Target, an EthD family reductase from Bacillaceae: MNMATITFCYKTDVPFNEEYYRDKHLAWCNEVLKPLGMQRYEVKKFYQALDGSKPPYQVTTTLYFESSEALQAVLASEASQEGLKDVVNFYEGFPDMFVGEVVYQ

Starting binder, a nanobody (VHH): QVQLQESGGGLVQAGGSLRLSCVASGRTISDDPNVWFRQAPGKERKFVAAIVDDVTKSAESVKGRFTISRDNAKNTVHLQMNSLKPEDTAVYYCHSVSLKVLAEYWGKGTQVTVSS

A model of the two together, with the target as the first chain:
Amino acid sequence: MNMATITFCYKTDVPFNEEYYRDKHLAWCNEVLKPLGMQRYEVKKFYQALDGSKPPYQVTTTLYFESSEALQAVLASEASQEGLKDVVNFYEGFPDMFVGEVVYQ
Amino acid sequence: QVQLQESGGGLVQAGGSLRLSCVASGRTISDDPNVWFRQAPGKERKFVAAIVDDVTKSAESVKGRFTISRDNAKNTVHLQMNSLKPEDTAVYYCHSVSLKVLAEYWGKGTQVTVSS
């Protein structure tokens, strides 16, 4: 069974409150989403594209779920709606969001 | 199907005011975050203001001048723009996102032009 994922991509040059994100948003997500089937999450920061330009995203966060069914149940839940509402507290806009699965590791 | 329709743009002198409206159809706006973005010619879209339930936030460049509000009975989001500057000239877009249906929605935009 492949793990299901959702990746949130936050664009470069958009104000991003990292302290709130780390201490409030991610703490809440971890506490609420693990009981609902989130196995782990991973946050990456990007500083530079290889051509020396700014990368298109400054931060990405991927949430890993044990199955597609677990991910879909979470996305339909009030927990996910509350998480989306909290974005206004750390980011000016909404991230690009991609649903996927882990096919190779 | 969900549609967002902006209105209220136009030509105005610097120091003047405009009120933008975004009417939603096909869903109720009160449970979703609602956002205004703007895009000046040759520039990327930039955040203007957001309303989530009863919490509002504005970009620093418009703080104190622009006020976002929502009329749930009319399924409409408003942007009151006061003390307009030539730098506010842009196409203004209404935006909303729903994770439940994995969708985001954009209006077609309304032009605001501020003359000096």
């Amino acid at each position: 069974m492949n793990m299901a994922t959702i990746t949130f991509c936050y664009k470069t040059d958009v104000p991003f409150n990292e302290e709130y994100y780390r201490d409030k948003h991610l703490a809440w997500c971890n506490e609420v989403l693990k009981p609902l089937g989130m196995q782990r999450y991973e946050v990456k920061k990007f500083y530079q594209a290889l051509d020396g330009s700014k990368p298109p995203y400054q931060v990405t966060t991927t949430l890993y779920f044990e199955s597609s069914e677990a991910l879909q149940a979470v996305l339909a839940s009030e927990a996910s709606q509350e998480g989306l509402k909290d974005v206004v507290n750390f980011y000016e806009g909404f991230p690009d969001m991609f649903v996927g699965e882990v096919v190779y590791q | 199907q969900v549609q967002l329709q902006e209105s209220g743009g136009g030509l105005v002198q610097a120091g003047g005011s405009l009120r933008l409206s975004c009417v939603a159809s096909g869903r109720t706006i009160s449970d979703d975050p609602n956002v205004w973005f703007r895009q000046a010619p040759g520039k990327e879209r930039k955040f203007v203001a957001a309303i989530v339930d009863d919490v509002t936030k504005s970009a620093e460049s418009v703080k104190g001048r622009f006020t976002i509000s929502r009329d749930n009975a009319k399924n409409t989001v408003h942007l009151q723009m006061n003390s307009l500057k030539p730098e506010d000239t842009a196409v203004y877009y209404c935006h909303s996102v729903s994770l439940k249906v994995l969708a985001e929605y954009w209006g077609k935009g309304t032009q605001v032009t501020v003359s000096s």

The site on the target comprises helical residues between Gln72 and Val88, a loop from Tyr91 to Phe94, and the strand residues Met97 and Val99. Numbering is sequential along each chain, with no antibody scheme applied. Every structure here is a computed model, and every outcome is a prediction drawn from those models. Each variant is compared with the incumbent, the best design so far, which at first is the starting binder.

## Asp31Glu

Q: What happens when the binder's CDR1 changes from aspartate 31 to glutamate?

A: The variant is about level with the incumbent by the score and is not kept. Asp31 makes a backbone hydrogen bond with the target's Gln81, whereas the longer Glu31 only grazes Gln81 and Lys85. That bond appears dispensable.

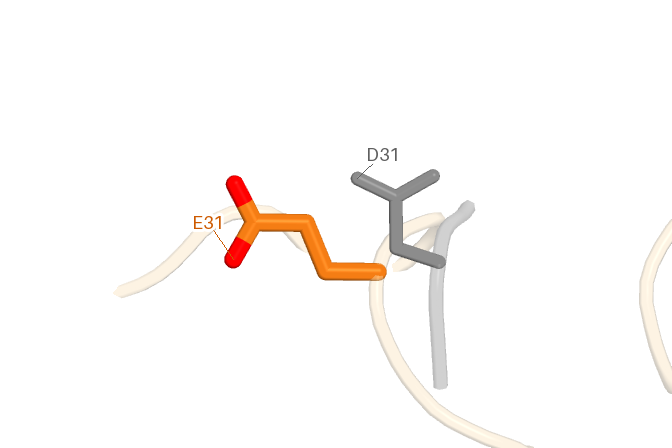
Aspartate 31 to glutamate, with the old side chain gray and the new one orange; target residues, blue in the close-ups, are too distant to be drawn here. Dashes in these pictures mark polar contacts in a single prediction; a bond that most other predictions lack is treated as absent in the text.

## Leu99Trp

Q: How does leucine 99 to tryptophan, in CDR3, fare?

A: By the score it is inferior, so leucine stays. Leu99 rests against the target's Ser80, Leu84 and Met97. Tryptophan keeps the latter two and reaches Phe8 and Leu75, but the binder's Asp31 and Lys57 lose their hydrogen bonds to the target's Gln81 and Val88. The large ring may suit this hydrophobic patch chemically yet shift the rest of the binder.

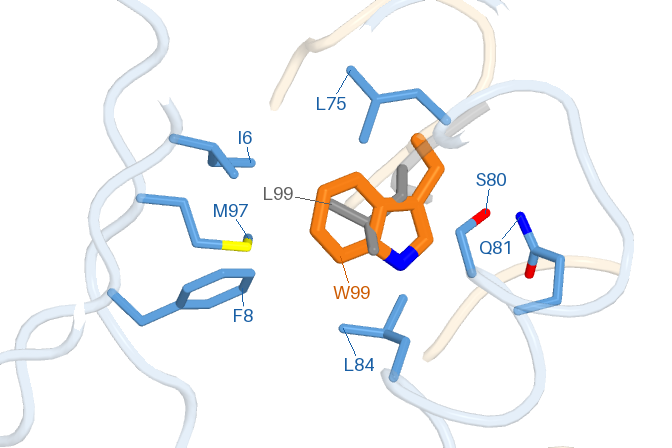
Leucine 99 to tryptophan among target residues including Phe8, Leu75, Ser80, Leu84 and Met97.

## Val52Tyr

Q: What does valine 52 to tyrosine do in CDR2?

A: The score is essentially unchanged, and the incumbent stands. Val52 touches the target's Lys85 and Val88, while tyrosine lies against Leu84 and Lys85. The binder's Val55 gains contact with Lys85, and its Asp31 loses the bond to Gln81. These exchanges seem to balance.

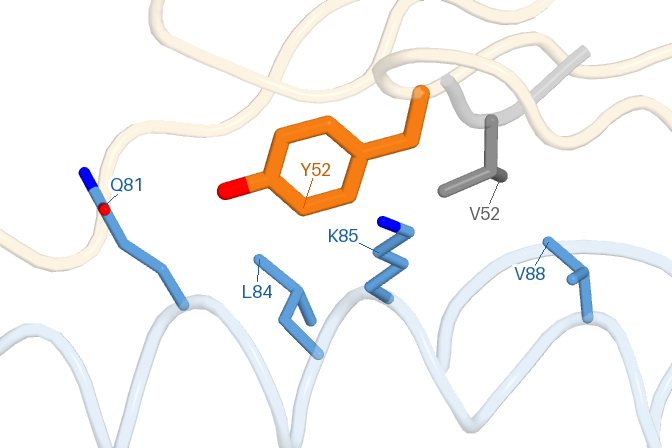
Valine 52 to tyrosine near the target's Gln81, Leu84, Lys85 and Val88.

## Val97Thr

Q: What follows from valine 97 to threonine in CDR3?

A: It ties with the incumbent and is set aside. Val97 sits against the target's Leu84 and Phe94; threonine, similar in size but polar, only brushes Phe94 and Met97. The binder's Leu99 picks up the target's Leu75, perhaps compensating. Its Lys57 meets the target's Glu92, although its Glu60 also nears that like charge.

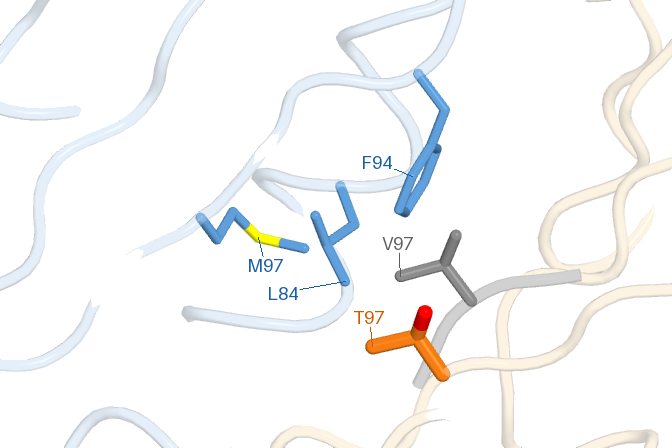
Valine 97 to threonine beside the target's Leu84, Phe94 and Met97.

## Pro33Trp

Q: How does proline 33 to tryptophan in CDR1 compare?

A: Neither superior nor inferior by the score, it is not adopted. Pro33 contacts the target's Leu84, Lys85 and Phe94, and tryptophan trades Lys85 for Val87 and Val88. The binder's Val55 gains the target's Val88, while its Val35 loses Phe94. The ring fits, with no net predicted benefit.

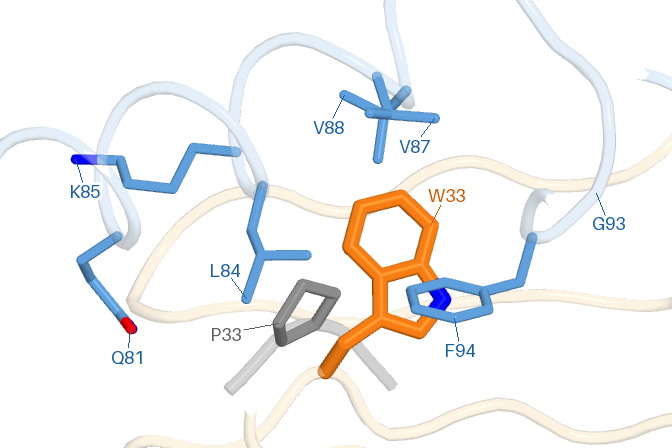
Proline 33 to tryptophan amid target residues including Leu84, Lys85, Val87, Val88 and Phe94.

## Asp31Arg

Q: What is the effect of aspartate 31 to arginine in CDR1?

A: This variant is superior by the score and becomes the incumbent. Arg31 retains the backbone hydrogen bond with the target's Gln81 and adds a salt bridge to Glu78. A long, positive side chain plausibly complements that acid as neither aspartate nor glutamate can.

The binder's CDR2 also engages further: Val52 meets the target's Leu84, Val55 touches Lys85, and Asp54 forms a salt bridge with Lys85. In CDR3, Leu102 lets go of the target's Leu75.

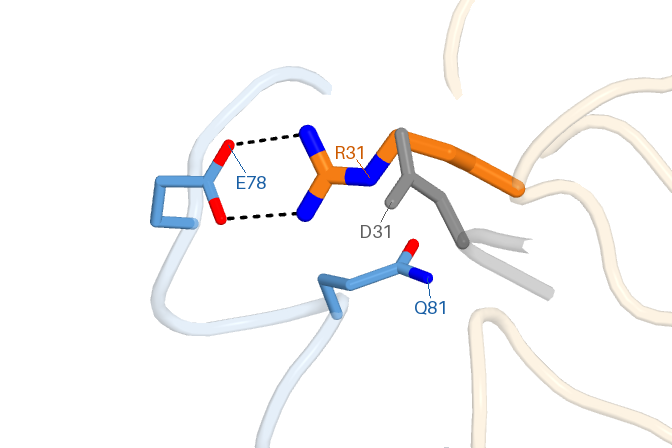
Aspartate 31 to arginine with the target's Glu78 and Gln81.

## Lys100Ala

Q: With Arg31 in place, what does lysine 100 to alanine do in CDR3?

A: It scores about the same, so lysine remains. Both side chains touch the target's Ala76, suggesting that this contact needs neither length nor charge.

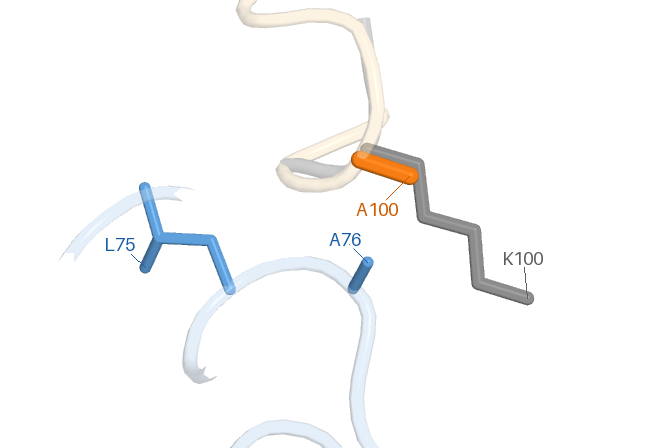
Lysine 100 to alanine next to the target's Leu75 and Ala76.

## Val101Leu

Q: How does valine 101 to leucine, also in CDR3, turn out?

A: The score hardly differs, and the substitution is dropped. Neither residue holds a lasting contact with the target, so the added carbon presumably has nothing to rest against.

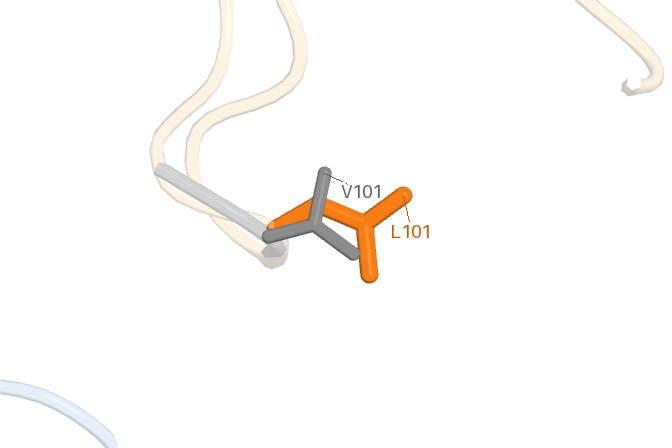
Valine 101 to leucine, with no target residue near enough to draw.

## Ser58Asn

Q: What comes of serine 58 to asparagine in CDR2?

A: The result is a draw, leaving the incumbent in place. Both small polar residues only skim the target's Glu92. The binder's Ala59 loses its contact with Glu92, at no evident cost.

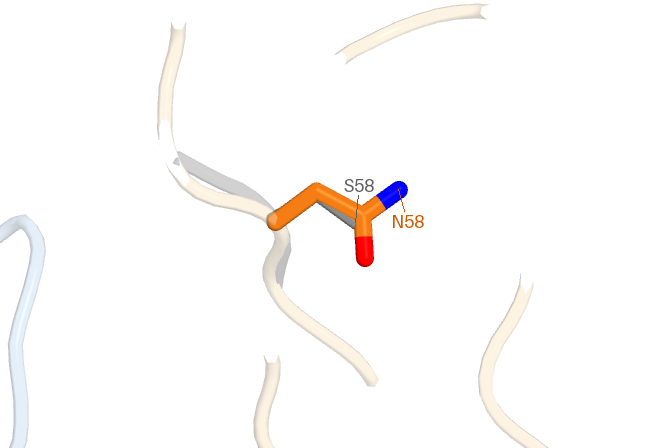
Serine 58 to asparagine, with no target residue within drawing range.

## Arg31Asn

Q: How does arginine 31 to asparagine in CDR1 perform?

A: Asparagine is inferior by the score, and arginine is retained. The salt bridge to the target's Glu78 and the backbone bond with Gln81 give way to a faint touch on Gln81. The binder's Val52 also loses the target's Leu84. Since a short, neutral residue falls behind, as the acids do, positive charge with reach is probably what counts.

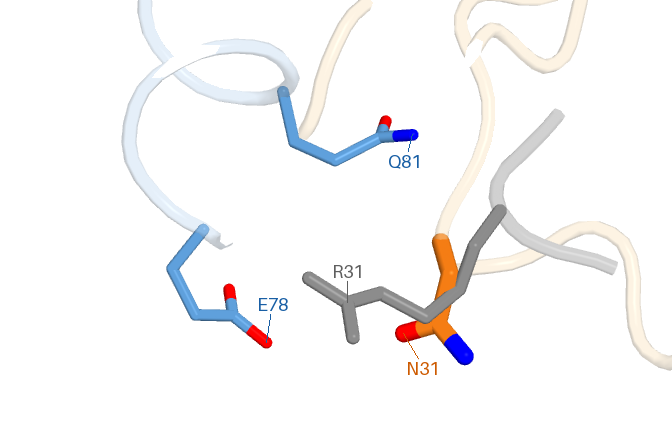
Arginine 31 to asparagine near the target's Glu78 and Gln81.

## Val55Trp

Q: What happens with valine 55 to tryptophan in CDR2?

A: The variant is far inferior by the score and is discarded. Val55 nestles against the target's Lys85 and Val88, but tryptophan keeps only Val88. Around it, the binder loses Val52's contact with Leu84, Asp54's salt bridge to Lys85 and Lys57's hydrogen bond to the Val88 backbone, although Leu102 regains the target's Leu75. The bulky ring probably keeps CDR2 from seating against the helix.

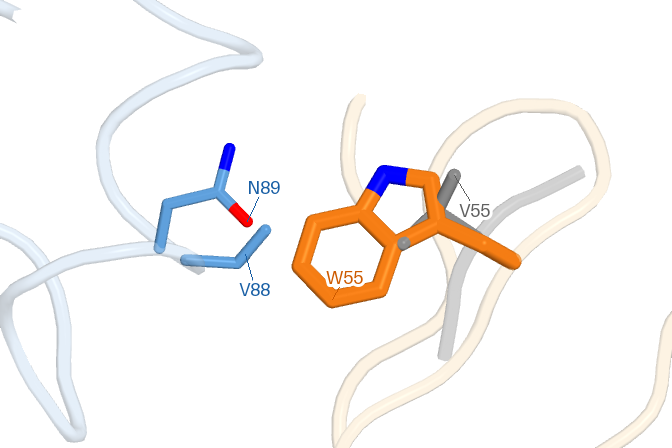
Valine 55 to tryptophan by the target's Val88 and Asn89, with the old binder laid onto the new pose.

## Val35Pro

Q: What does valine 35 to proline do in CDR1?

A: By the score the two are comparable, and valine stays. Either compact, nonpolar residue leans on the target's Phe94. The binder's Asp53 gains a hydrogen bond and close contact with the target's Gln81, while its Val52 loses Leu84, apparently an even trade.

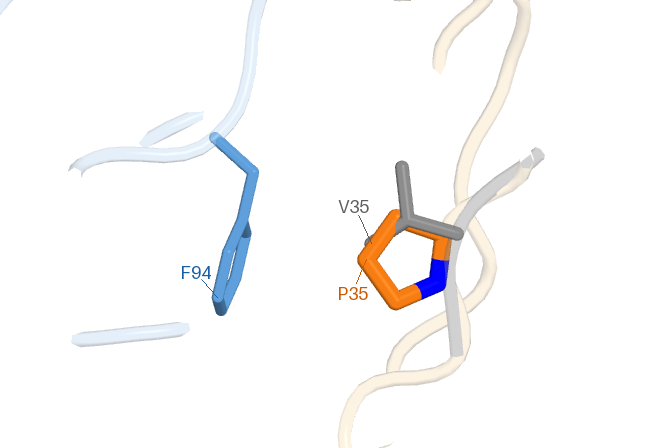
Valine 35 to proline against the target's Phe94.

## Asp54His

Q: How does aspartate 54 to histidine in CDR2 fare?

A: It matches the incumbent without replacing it. Asp54's salt bridge to the target's Lys85 disappears, and histidine finds no steady partner. The bridge may be redundant, since the binder's Asp53 pairs with the same lysine. Its loss alone is therefore unlikely to explain the Trp55 result.

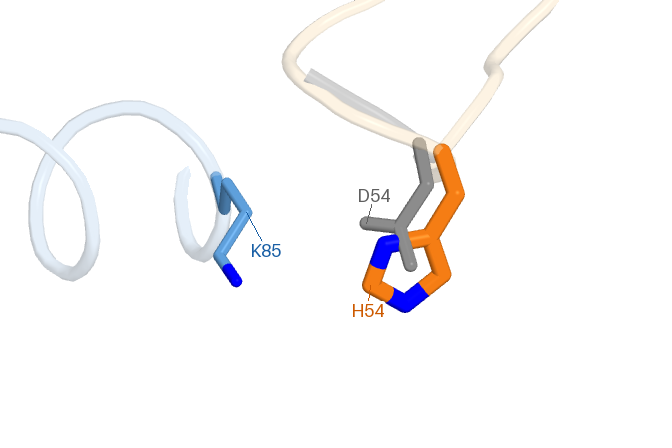
Aspartate 54 to histidine near the target's Lys85.

## Lys57Gln

Q: What is the effect of lysine 57 to glutamine in CDR2?

A: Far superior by the score, this variant takes over as incumbent. Lys57 hydrogen-bonds to the backbone of the target's Val88 and lies against Val88 and Glu92. Gln57 still touches Val88 but leaves Glu92 and bonds to the backbone of Tyr91 instead. The binder's Pro33 loses the target's Leu84.

A neutral amide can donate or accept hydrogen bonds and is easier to shield from water than a charged amine, which may suit this loop backbone. The contacts alone do not account for so large a gain.

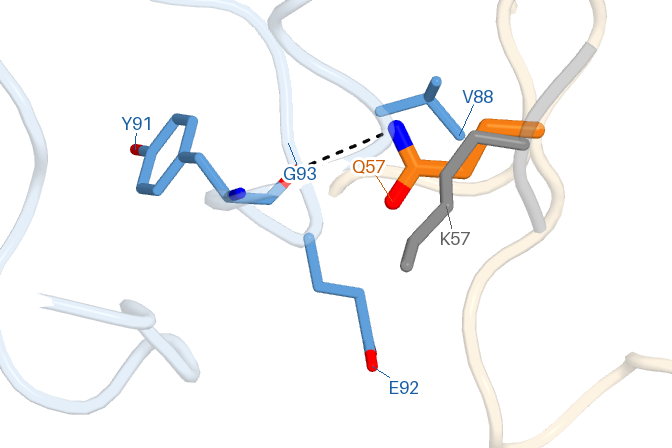
Lysine 57 to glutamine with the target's Val88, Tyr91, Glu92 and Gly93.

## Lys100Ala with Gln57

Q: How does lysine 100 to alanine compare now that the incumbent carries Gln57?

A: Again the score shows no real difference, and lysine is kept. Contact with the target's Ala76 survives, supporting the inference that most of the lysine side chain contributes little.

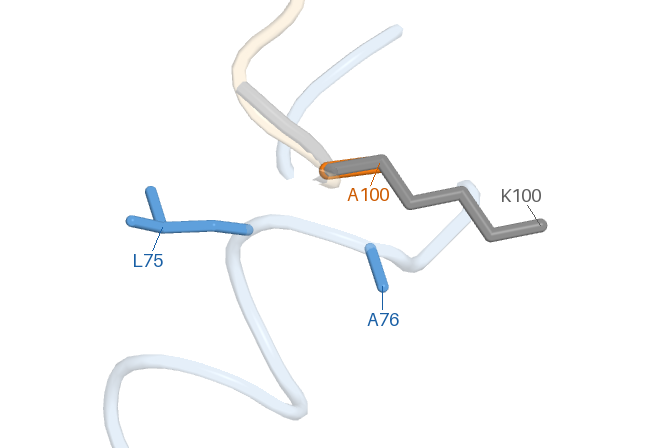
Lysine 100 to alanine in the Gln57 binder, beside the target's Leu75 and Ala76.

## Pro33Ala

Q: What follows from proline 33 to alanine in CDR1?

A: The variant is on a par with the incumbent and is not carried forward. Both residues touch the target's Phe94. The binder's Arg31 and Asp53 gain contact with the target's Gln81, Asp53 through a hydrogen bond too, while Val52 loses Leu84 and Leu102 loses the target's Val99. With tryptophan also tolerated earlier, position 33 seems permissive about size.

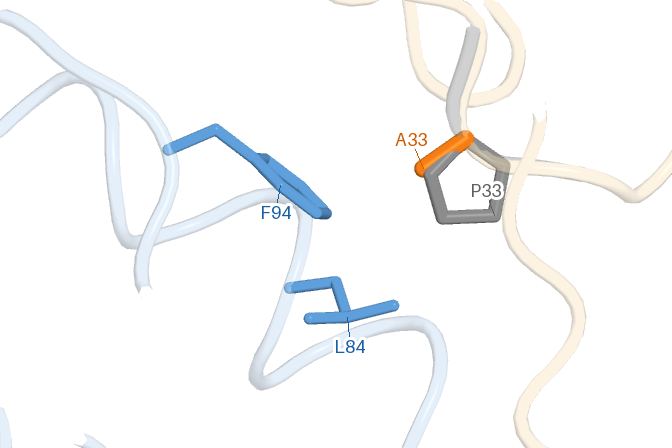
Proline 33 to alanine near the target's Leu84 and Phe94.

## The overall best design

The best design carries two substitutions, aspartate 31 to arginine and lysine 57 to glutamine. It is far superior to the starting binder by the score, and its interface is predicted with confidence.

Final sequence: QVQLQESGGGLVQAGGSLRLSCVASGRTISRDPNVWFRQAPGKERKFVAAIVDDVTQSAESVKGRFTISRDNAKNTVHLQMNSLKPEDTAVYYCHSVSLKVLAEYWGKGTQVTVSS

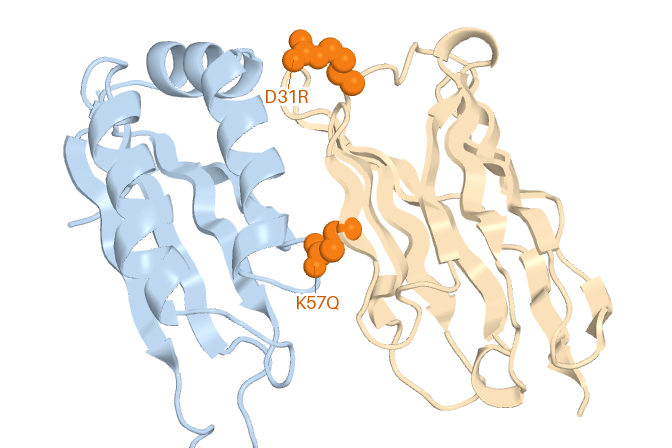
The whole final complex, with the target pale blue, the binder pale orange and the side chains that differ from the start as orange spheres.

## What this target wants

The predictions favor a long, positive side chain at binder position 31, reaching the target's Glu78, and glutamine at 57, bonding to the backbone of the target's Tyr91. They also favor modest aliphatic residues at two positions: Val55 against the target's Lys85 and Val88, and Leu99 against its Leu75, Leu84 and Met97.

In the model, the binder's Pro33, Val35 and Val97 cover the target's Phe94, and its Val52 meets Leu84 and Lys85; each tolerates the alternatives tried. The binder's Asp53 pairs with Lys85, Phe47 lies on the Glu92 loop, and Leu102 touches the target's Gln72 and Val99, though none of these is tested. The substitutions tried at binder positions 54, 58, 100 and 101 make little difference.

The predictions argue against acidic or short neutral residues at 31, lysine in place of glutamine at 57, and tryptophan at 99 or, especially, at 55.